Biochemist: The target is RsfS, a bacterial ribosomal silencing factor. Its sequence is: MTLDELTHLAAEAIDDLKGRDLRQLEVADLTSVTDRMLLVTGTSNRHVKSIANAVIMASKQSGRRPLGIEGLDQAEWVLVDLGDVVVHVMTAQSRAFYQLEKLWSAPGEGDISEPEAGSEDLGAGS

The starting binder is an antibody Fv: VH: QVQLQQSGPELEKPGASVKISCKASGYTGNIQLINWVKQSHGKSLEWIGLISISRAGPSYNQKFRGKATLTVDKSSSTAYMDLLSLTSEDSAVYFCARFGLVPLFGDYWGSGTPVTVSS VL: DIELTQSPAIMSASPGEKVTMTCSASSSINFIHWYQQKSGTSPKRWIYDTSKLESGVPGRFSGSGSGNSYSLTISSVEAEDDATYYCQQGVQFPPTFGSGTKVEIK

Predicted complex (target, then binder):
């Protein structure tokens, strides 16, 4: 499965559950942890959990088990590791607080679909 | 309970290399990030890098590129750090630590591996 | 890299005193973490996301701040608070630590 196909699979699952403010960050040139990150907002903890579960199920149905899942129980910030794509599903409050786009964006933050992203450091988690 | 077991103290000569280990156990989650941190005697902490046990893709602080190499053995859930071309400035305590990708999941540190480089 | 400058480097306090230490960031950041380290032990995250106490941290500890300036306060120090406290940012790569504030309890 290509990077674009994996991204599309995750993005479709997100869209089906009406995830908000989906943003795609290209991180391959800055880190070897993953190639692409998807950030999306859920309107509640339950909505975050539903979006994350939809991404997980879509990956499994395509024959690609997630490499890791973190944060699903509390669902303030759920990470789904699909390997070449990492999906962050967050409440609006968590997303505004952590500002992962600053960490993973190249100089000049913005709403981007293809531009290069920041570092791979997961410092928001530390 | 999450536990990080580090290898014991090392005494080395300048120019040598050393490999220290950090064995992870007790994880209930699927993503396991191991950070490495240097603490020189009586001084601050410096982040060296991280590696995912599941992906084996390391990320480095640029300051430590060429000095440290991070690897993992998935079958034993063990992360390794190789320190190359040792000098007296590499004498420190080296910690492995697991920070969740989400800060709400806890904070776990190994006990540290002292490395002493003396001529 | 974001440089974190802690002040003071060392302070003494008697039991019951209020102490405050600061952490200044070279660039504006969203939040900071604080670690406690006792001599001969590993650091422990003590306060996360600026103001949230880790489980088991006594209520006499508090954290505050925003942008470039953050602080840790102990409202009434106790003998067990004798330690070095480090601030840490993970907002921008690479994560960095402050130089530490050593608190000595008389």
């Amino acid at each position: 499965m290509t990077l674009d196909e994996l991204t599309h699979l995750a993005a479709e699952a997100i869209d089906d559950l009406k995830g908000r403010d989906l943003r795609q960050l290209e991180v391959a040139d800055l880190t070897s942890v993953t190639d692409r990150m998807l950030l999306v907002t859920g309107t509640s903890n339950r909505h975050v959990k539903s979006i994350a579960n939809a991404v997980i199920m879509a990956s499994k149905q395509s024959g690609r088990r997630p490499l890791g899942i973190e944060g699903l129980d509390q669902a303030e910030w759920v990470l789904v590791d699909l390997g070449d794509v990492v999906v962050h599903v967050m409440t609006a409050q968590s997303r505004a607080f952590y500002q992962l786009e600053k960490l993973w964006s190249a100089p000049g933050e913005g709403d981007i679909s293809e531009p290069e992203a920041g570092s791979e450091d997961l410092g928001a988690g530390s | 309970q999450v536990q990080l077991q580090q290898s014991g103290p090392e005494l080395e000569k300048p120019g040598a290399s050393v490999k220290i280990s950090c064995k992870a156990s007790g994880y209930t989650g699927n993503i396991q990030l191991i950070n490495w941190v240097k603490q020189s005697h009586g001084k601050s902490l410096e982040w060296i890098g991280l590696i995912s046990i599941s992906r084996a893709g390391p990320s480095y602080n640029q300051k430590f590129r060429g000095k440290a190499t991070l690897t993992v053995d998935k079958s034993s859930s063990t992360a390794y750090m190789d320190l190359l071309s040792l000098t007296s400035e590499d004498s420190a305590v080296y910690f492995c630590a697991r920070f969740g990708l989400v800060p709400l999941f806890g904070d776990y540190w190994g006990s540290g591996t002292p490395v002493t480089v003396s001529s | 890299d974001i440089e974190l400058t802690q002040s003071p480097a060392i302070m003494s306090a008697s039991p019951g005193e209020k102490v405050t230490m600061t952490c200044s960031a070279s660039s504006s950041i969203n939040f900071i973490h604080w670690y406690q380290q006792k001599s001969g032990t590993s650091p422990k995250r003590w306060i996360y996301d600026t103001s949230k106490l880790e489980s088991g941290v006594p209520g006499r500890f508090s954290g505050s701040g925003s942008g470039n300036s953050y602080s840790l306060t102990i409202s009434s120090v106790e003998a067990e608070d004798d330690a070095t406290y480090y601030c840490q940012q993970g907002v921008q790569f690479p994560p960095t630590f402050g130089s530490g504030t050593k608190v000595e309890i008389k």

Where does it sit?

Structural biologist: The heavy chain, HC, meets the target's Ser32 and Val33 loop and strands carrying acidic Glu70 and Asp81 beside hydrophobic Trp77 and Leu79. The light chain, LC, covers helical Phe97 and Tyr98. Numbering is sequential along each chain, and residues without a chain label are the target's. All structures and binding outcomes here are computed, not measured.

Biochemist: What does HC S59D do?

Structural biologist: It scores above the start and becomes the template, the design that mutants are built on and compared with. HC Ser59 has no stable contact, whereas the aspartate hydrogen-bonds to Thr31 and Ser32, including the Ser32 backbone. A carboxylate probably suits this loop's hydroxyl and amide donors. The pose also shifts, bringing LC Phe93 against Leu103.

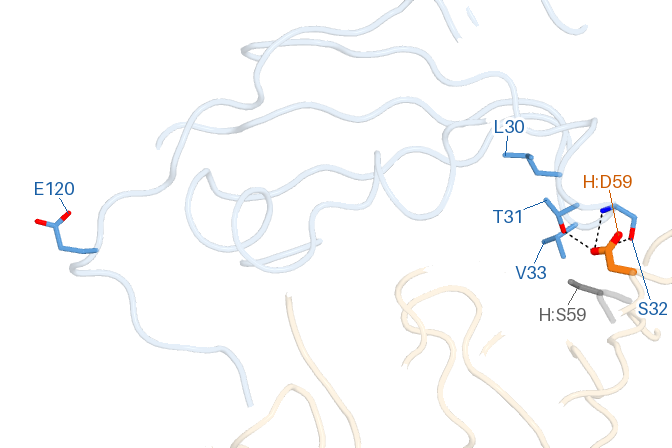
HC S59D near Thr31 and Ser32, with the old side chain gray, the new one orange and target residues blue. Only one of the repeated predictions is pictured each time, with dashes for its possible hydrogen bonds; the description keeps to bonds found in a majority of the models.

Biochemist: And LC Q92F?

Structural biologist: This mutant ranks higher and is carried forward. The glutamine only grazes Leu103, while the phenylalanine lies against Lys102, Ala106 and Pro107, plausibly burying more nonpolar surface. As the pose adjusts, LC Asn30 gains a hydrogen bond to Lys102, though HC Gly57 loses one to Ser32.

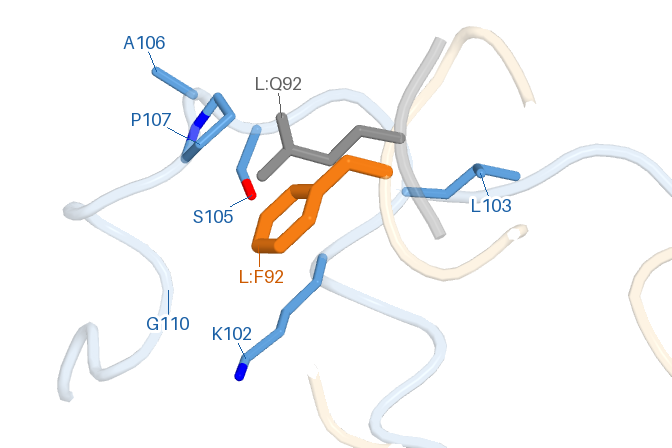
LC Q92F with Lys102, Leu103, Ala106 and Pro107.

Biochemist: How about HC N30T/L101F?

Structural biologist: It ranks about level, so the template stays. HC Thr30 rests on Glu70, which the asparagine only brushes, and HC Phe101 meets Leu103 just as the leucine does. The larger ring finds no new partner.

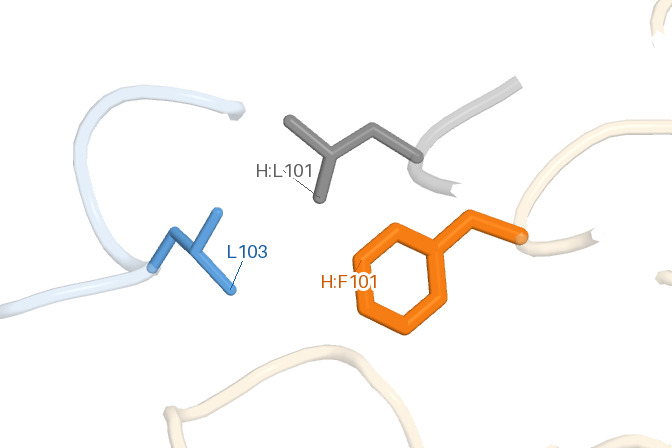
HC L101F beside Leu103, with the old binder overlaid on the new pose.

Biochemist: What happens with HC R55H/G57N plus LC D49I?

Structural biologist: It scores far below the template, and no reliable pose emerges. In the template, HC Arg55 forms salt bridges with Asp35 and Asp84 and hydrogen-bonds to the backbone of Ser32, Val33 and Gly83. LC Asp49 hydrogen-bonds to Tyr98, and HC Gly57 skims Ser32. Histidine lacks arginine's reach and isoleucine's side chain cannot hydrogen-bond, but any of the swaps could be responsible.

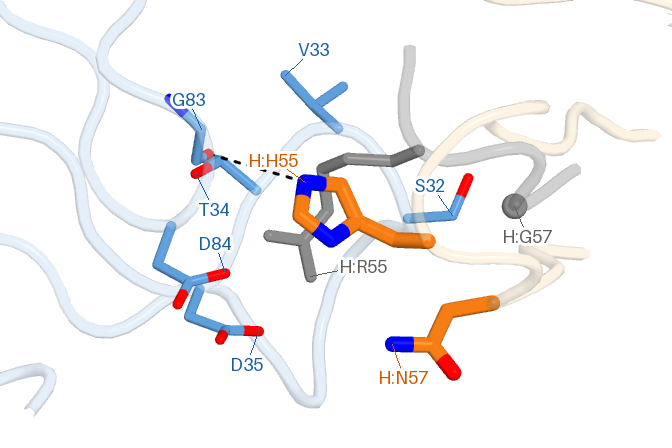
HC R55H/G57N with Ser32, Val33, Asp35, Gly83 and Asp84.

Biochemist: And HC I31L?

Structural biologist: It makes no real difference to the ranking and is not kept. The leucine reaches Leu79 and Asp81, whereas the isoleucine has no lasting contact in this template. However, LC Asn30 loses its hydrogen bond to the Phe97 backbone, which may offset the gain.

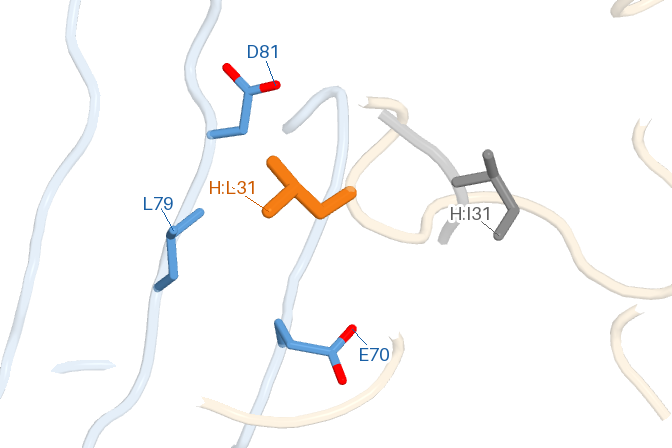
HC I31L near Glu70, Leu79 and Asp81, with the old binder overlaid.

Biochemist: What about HC D59A?

Structural biologist: That is a far poorer predicted binder, with no trustworthy pose. A methyl group cannot replace the aspartate's hydrogen bonds to Thr31 and the Ser32 backbone, so they probably help anchor the antibody.

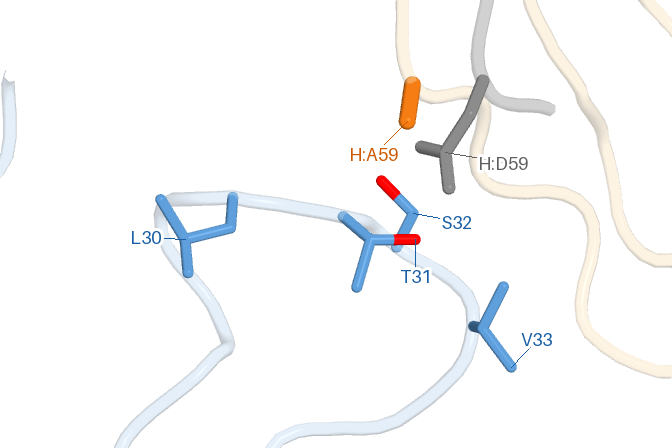
HC D59A beside Thr31, Ser32 and Val33.

Biochemist: How does LC V91L fare?

Structural biologist: It ranks far lower. The valine sits against Lys102, but the leucine meets Leu103 in a shifted pose. LC Asn30 loses its bond to Lys102, LC Phe92 leaves Ala106, and LC Ile2 leaves Pro107. The extra bulk seems to displace the surrounding light-chain contacts.

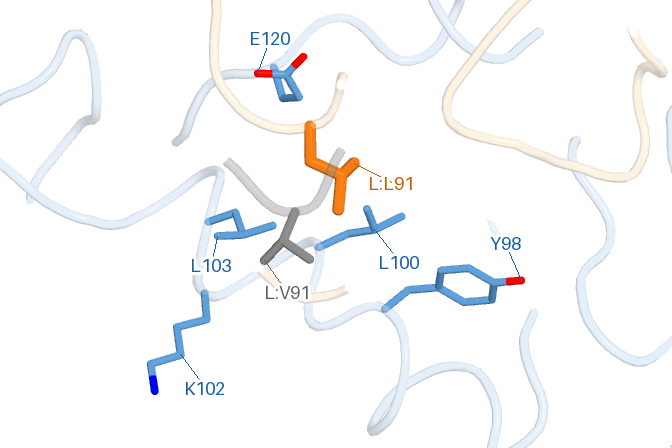
LC V91L with Tyr98, Lys102 and Leu103.

Biochemist: And HC N30T/I31L/V102R?

Structural biologist: It scores above the template and replaces it. HC Val102 touches only Trp77. The arginine keeps that contact, hydrogen-bonds to the Trp77 backbone, reaches Leu79 and forms a salt bridge with Glu70. In the shifted pose, HC Thr30 hydrogen-bonds to Asp81, and HC Leu31 meets Leu79 and Asp81. A long, positively charged side chain suits this hydrophobic and acidic patch, but the arginine is not tested alone, so the credit belongs to the combination.

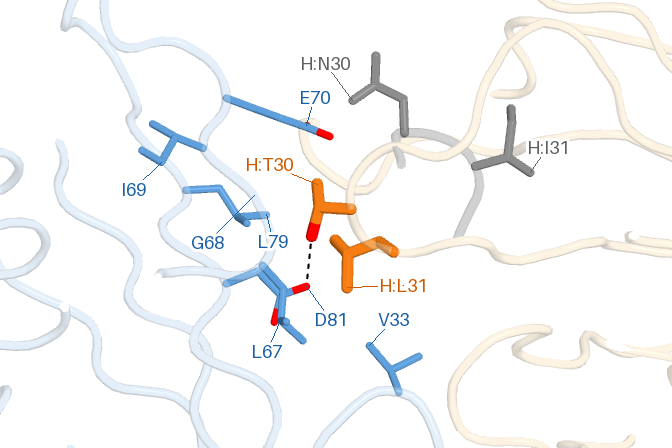
HC N30T/I31L near Gly68, Glu70, Leu79 and Asp81, with the old binder overlaid.

Biochemist: What does HC R55T/P58E give?

Structural biologist: A much poorer predicted binder. HC Arg55 hydrogen-bonds to the Val33 and Gly83 backbone, while threonine hardly reaches Val33 and Leu67. HC Glu58 gains a backbone hydrogen bond to Ser32, which the proline only grazes, but the pose moves and HC Thr30 loses its Asp81 bond. Losing the arginine is a plausible cause, though the glutamate may contribute.

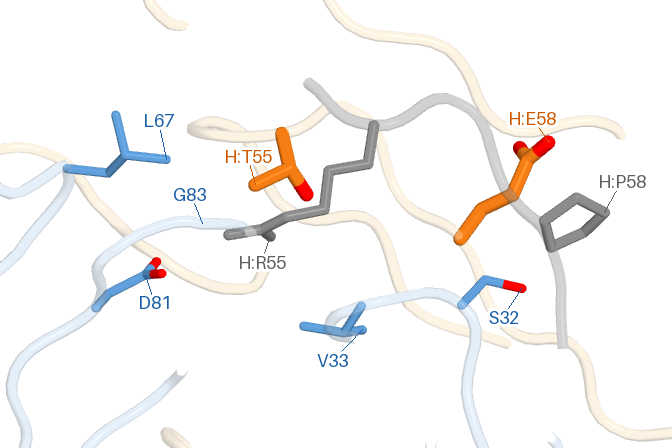
HC R55T/P58E with Ser32, Val33, Leu67 and Gly83.

Biochemist: And HC R55F alone?

Structural biologist: It scores far below the template. The ring leans on Gly83 but makes none of the arginine's hydrogen bonds, and HC Thr30 again loses its bond to Asp81. This single swap suggests that the position needs hydrogen-bond donors as well as size.

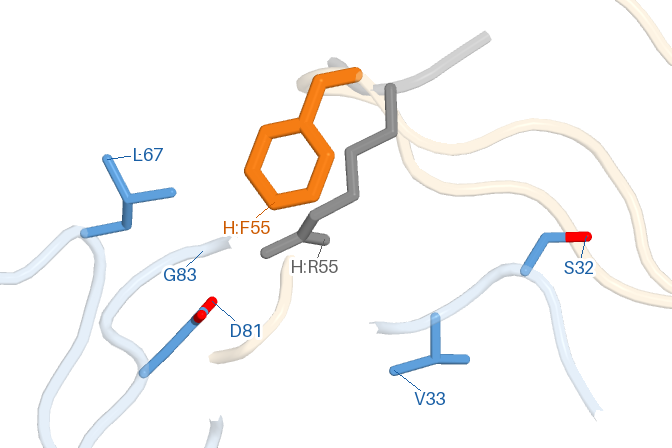
HC R55F near Val33, Asp81 and Gly83.

Biochemist: How about LC F31N/V91A?

Structural biologist: The pair is expected to hurt binding badly. LC Phe31 covers Phe97 and Tyr98, while asparagine retains only Phe97. LC Val91 contacts Lys102 and shares a backbone hydrogen bond with Leu103, while alanine merely brushes Leu103 as the pose shifts. Both swaps remove nonpolar surface, and their effects cannot be separated.

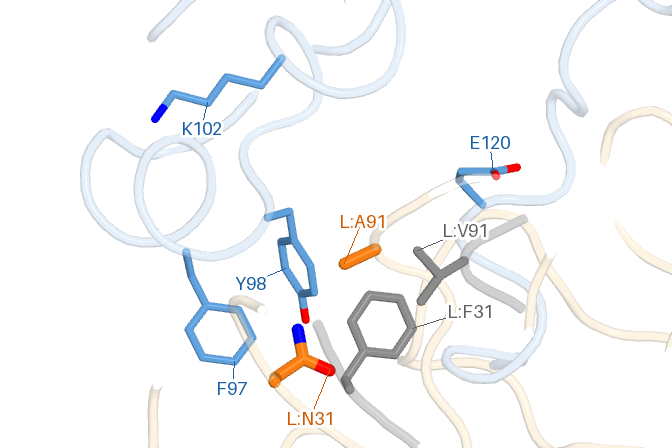
LC F31N/V91A with Phe97, Tyr98 and Lys102.

Biochemist: What about HC L50K/R98S with LC G90S?

Structural biologist: It roughly ties with the template, which stays. HC Lys50 loosens the leucine's contact with Val33, HC Ser98 gives up a marginal one with Glu70, and LC Ser90 skims Leu103 as the glycine does. Gains elsewhere, such as LC Phe92 on Ala106, may balance losses such as HC Leu31 on Leu79.

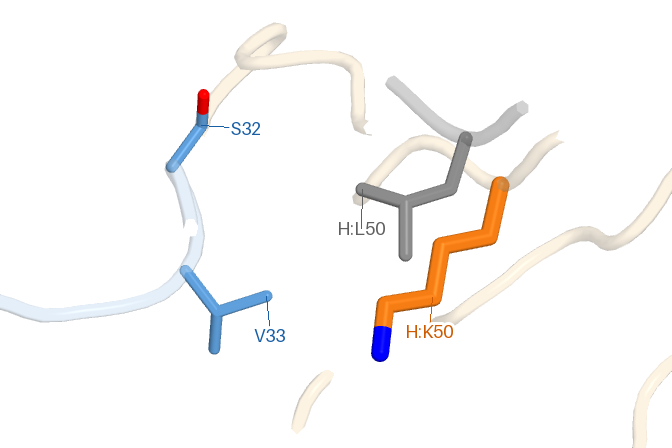
HC L50K beside Ser32 and Val33.

Biochemist: And HC L31M/R55L?

Structural biologist: This mutant ranks far lower. HC Met31 keeps Leu79 but not Asp81, and HC Leu55 has no consistent contact, so the bonds to Val33 and Gly83 disappear. The salt bridge from HC Arg102 to Glu70 goes too. That fits the other replacements of HC Arg55, although the methionine may share the blame.

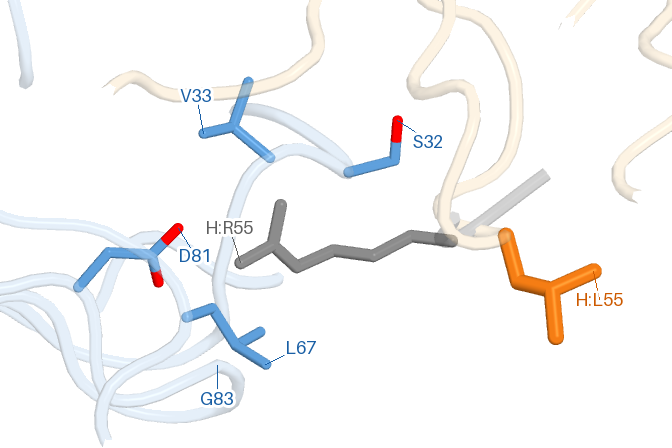
HC R55L with Ser32, Val33 and Gly83.

Biochemist: What does HC D59N do?

Structural biologist: It is expected to hurt greatly. Asparagine still touches Thr31, but the hydrogen bonds to Thr31 and Ser32 vanish, as does the one from HC Gly57 to Ser32. The two side chains are nearly the same size, so the loop appears to favor the charged carboxylate and its paired acceptor oxygens.

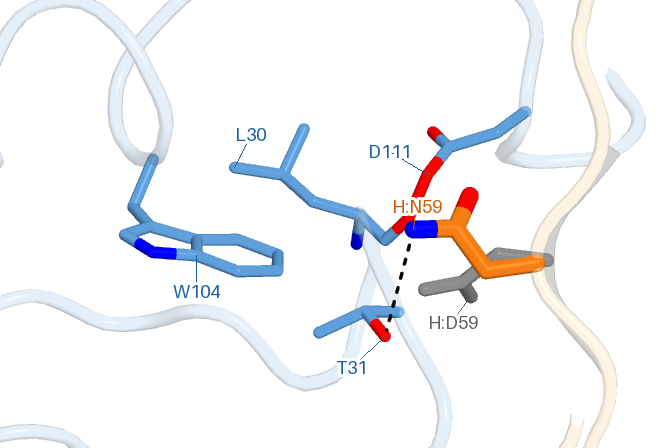
HC D59N near Leu30, Thr31 and Trp104, with the old binder overlaid.

Biochemist: And HC T30M with LC F93M?

Structural biologist: It is a better predicted binder and becomes the template. HC Met30 keeps Glu70 but gives up Gly68 and Asp81, and LC Met93 keeps Leu103 but not Trp104. Meanwhile, the HC Gly29 backbone gains a hydrogen bond to the Ile69 backbone, and the HC Leu31 backbone gains one to Glu70. These may outweigh the lost side-chain contacts, though neither swap is isolated.

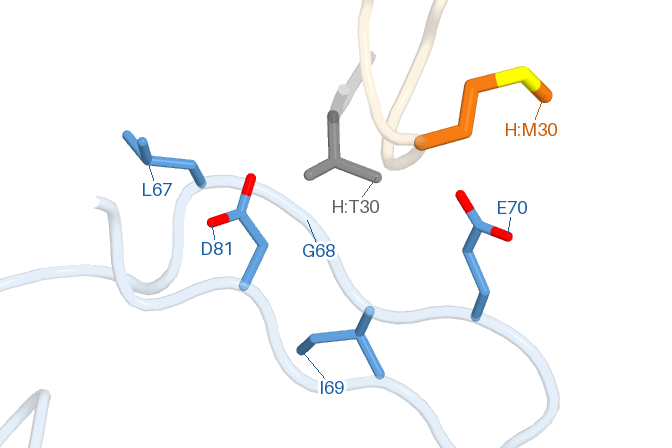
HC T30M with Gly68, Ile69, Glu70 and Asp81.

Biochemist: How does LC F31Y/G90F/M93Y fare?

Structural biologist: It scores below the template and is dropped. LC Tyr31 keeps Phe97 and Tyr98, LC Phe90 firms up a faint contact with Leu103, and LC Tyr93 adds Trp104 and a backbone hydrogen bond with Leu103. The local contacts do not explain the decline. It may arise elsewhere, as HC Leu50 leaves Val33 and both HC Gly57 and HC Asp59 lose interactions with Ser32.

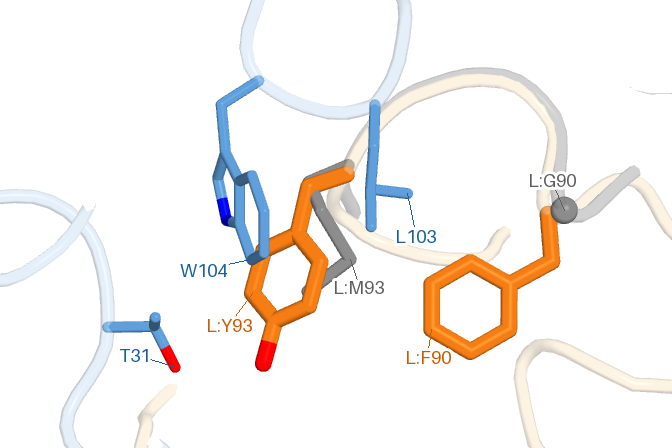
LC G90F/M93Y near Thr31, Leu103 and Trp104.

Biochemist: Which design comes out best overall?

Structural biologist: The one carrying HC N30M/I31L/S59D/V102R and LC Q92F/F93M. It ranks far above the start, and its interface is predicted with confidence. Its sequence is: VH: QVQLQQSGPELEKPGASVKISCKASGYTGMLQLINWVKQSHGKSLEWIGLISISRAGPDYNQKFRGKATLTVDKSSSTAYMDLLSLTSEDSAVYFCARFGLRPLFGDYWGSGTPVTVSS VL: DIELTQSPAIMSASPGEKVTMTCSASSSINFIHWYQQKSGTSPKRWIYDTSKLESGVPGRFSGSGSGNSYSLTISSVEAEDDATYYCQQGVFMPPTFGSGTKVEIK

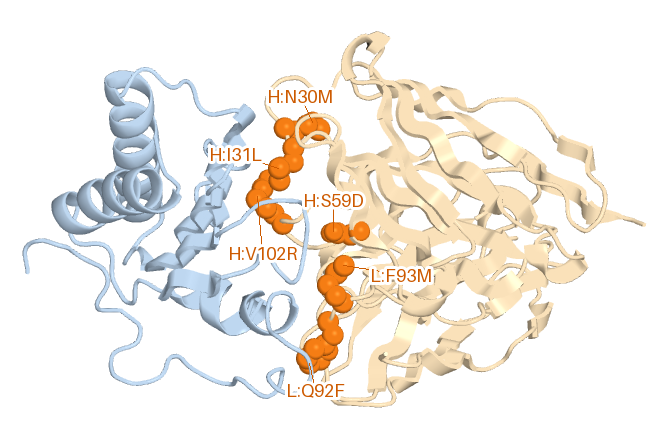
The final complex, with the target pale blue, the binder pale orange and side chains that differ from the start as orange spheres.

Biochemist: So what does this target want from a binder?

Structural biologist: At the loop from Thr31 to Asp35, the predictions favor specific polar partners. HC Asp59 offers a carboxylate to Thr31 and Ser32, while HC Arg55 donates hydrogen bonds to the backbone and, in the final model, pairs with Asp35 and Asp84.

On the strands, they favor HC Met30, HC Leu31 and HC Arg102 as a set, providing hydrophobic cover for Trp77 and Leu79, positive charge for Glu70, and a loop close enough for backbone hydrogen bonds.

From Phe97 to Leu103, they favor an aromatic LC Phe92 and a compact LC Val91 against Lys102, with LC Met93 on Leu103. LC Phe31 and LC Asp49 on Phe97 and Tyr98 look worth keeping, though each is changed only alongside other swaps.

The predictions argue against neutralizing HC Asp59, replacing HC Arg55 or resizing LC Val91. They also caution against adding aromatic rings simply to gain contacts, since a local gain can come with losses across the interface.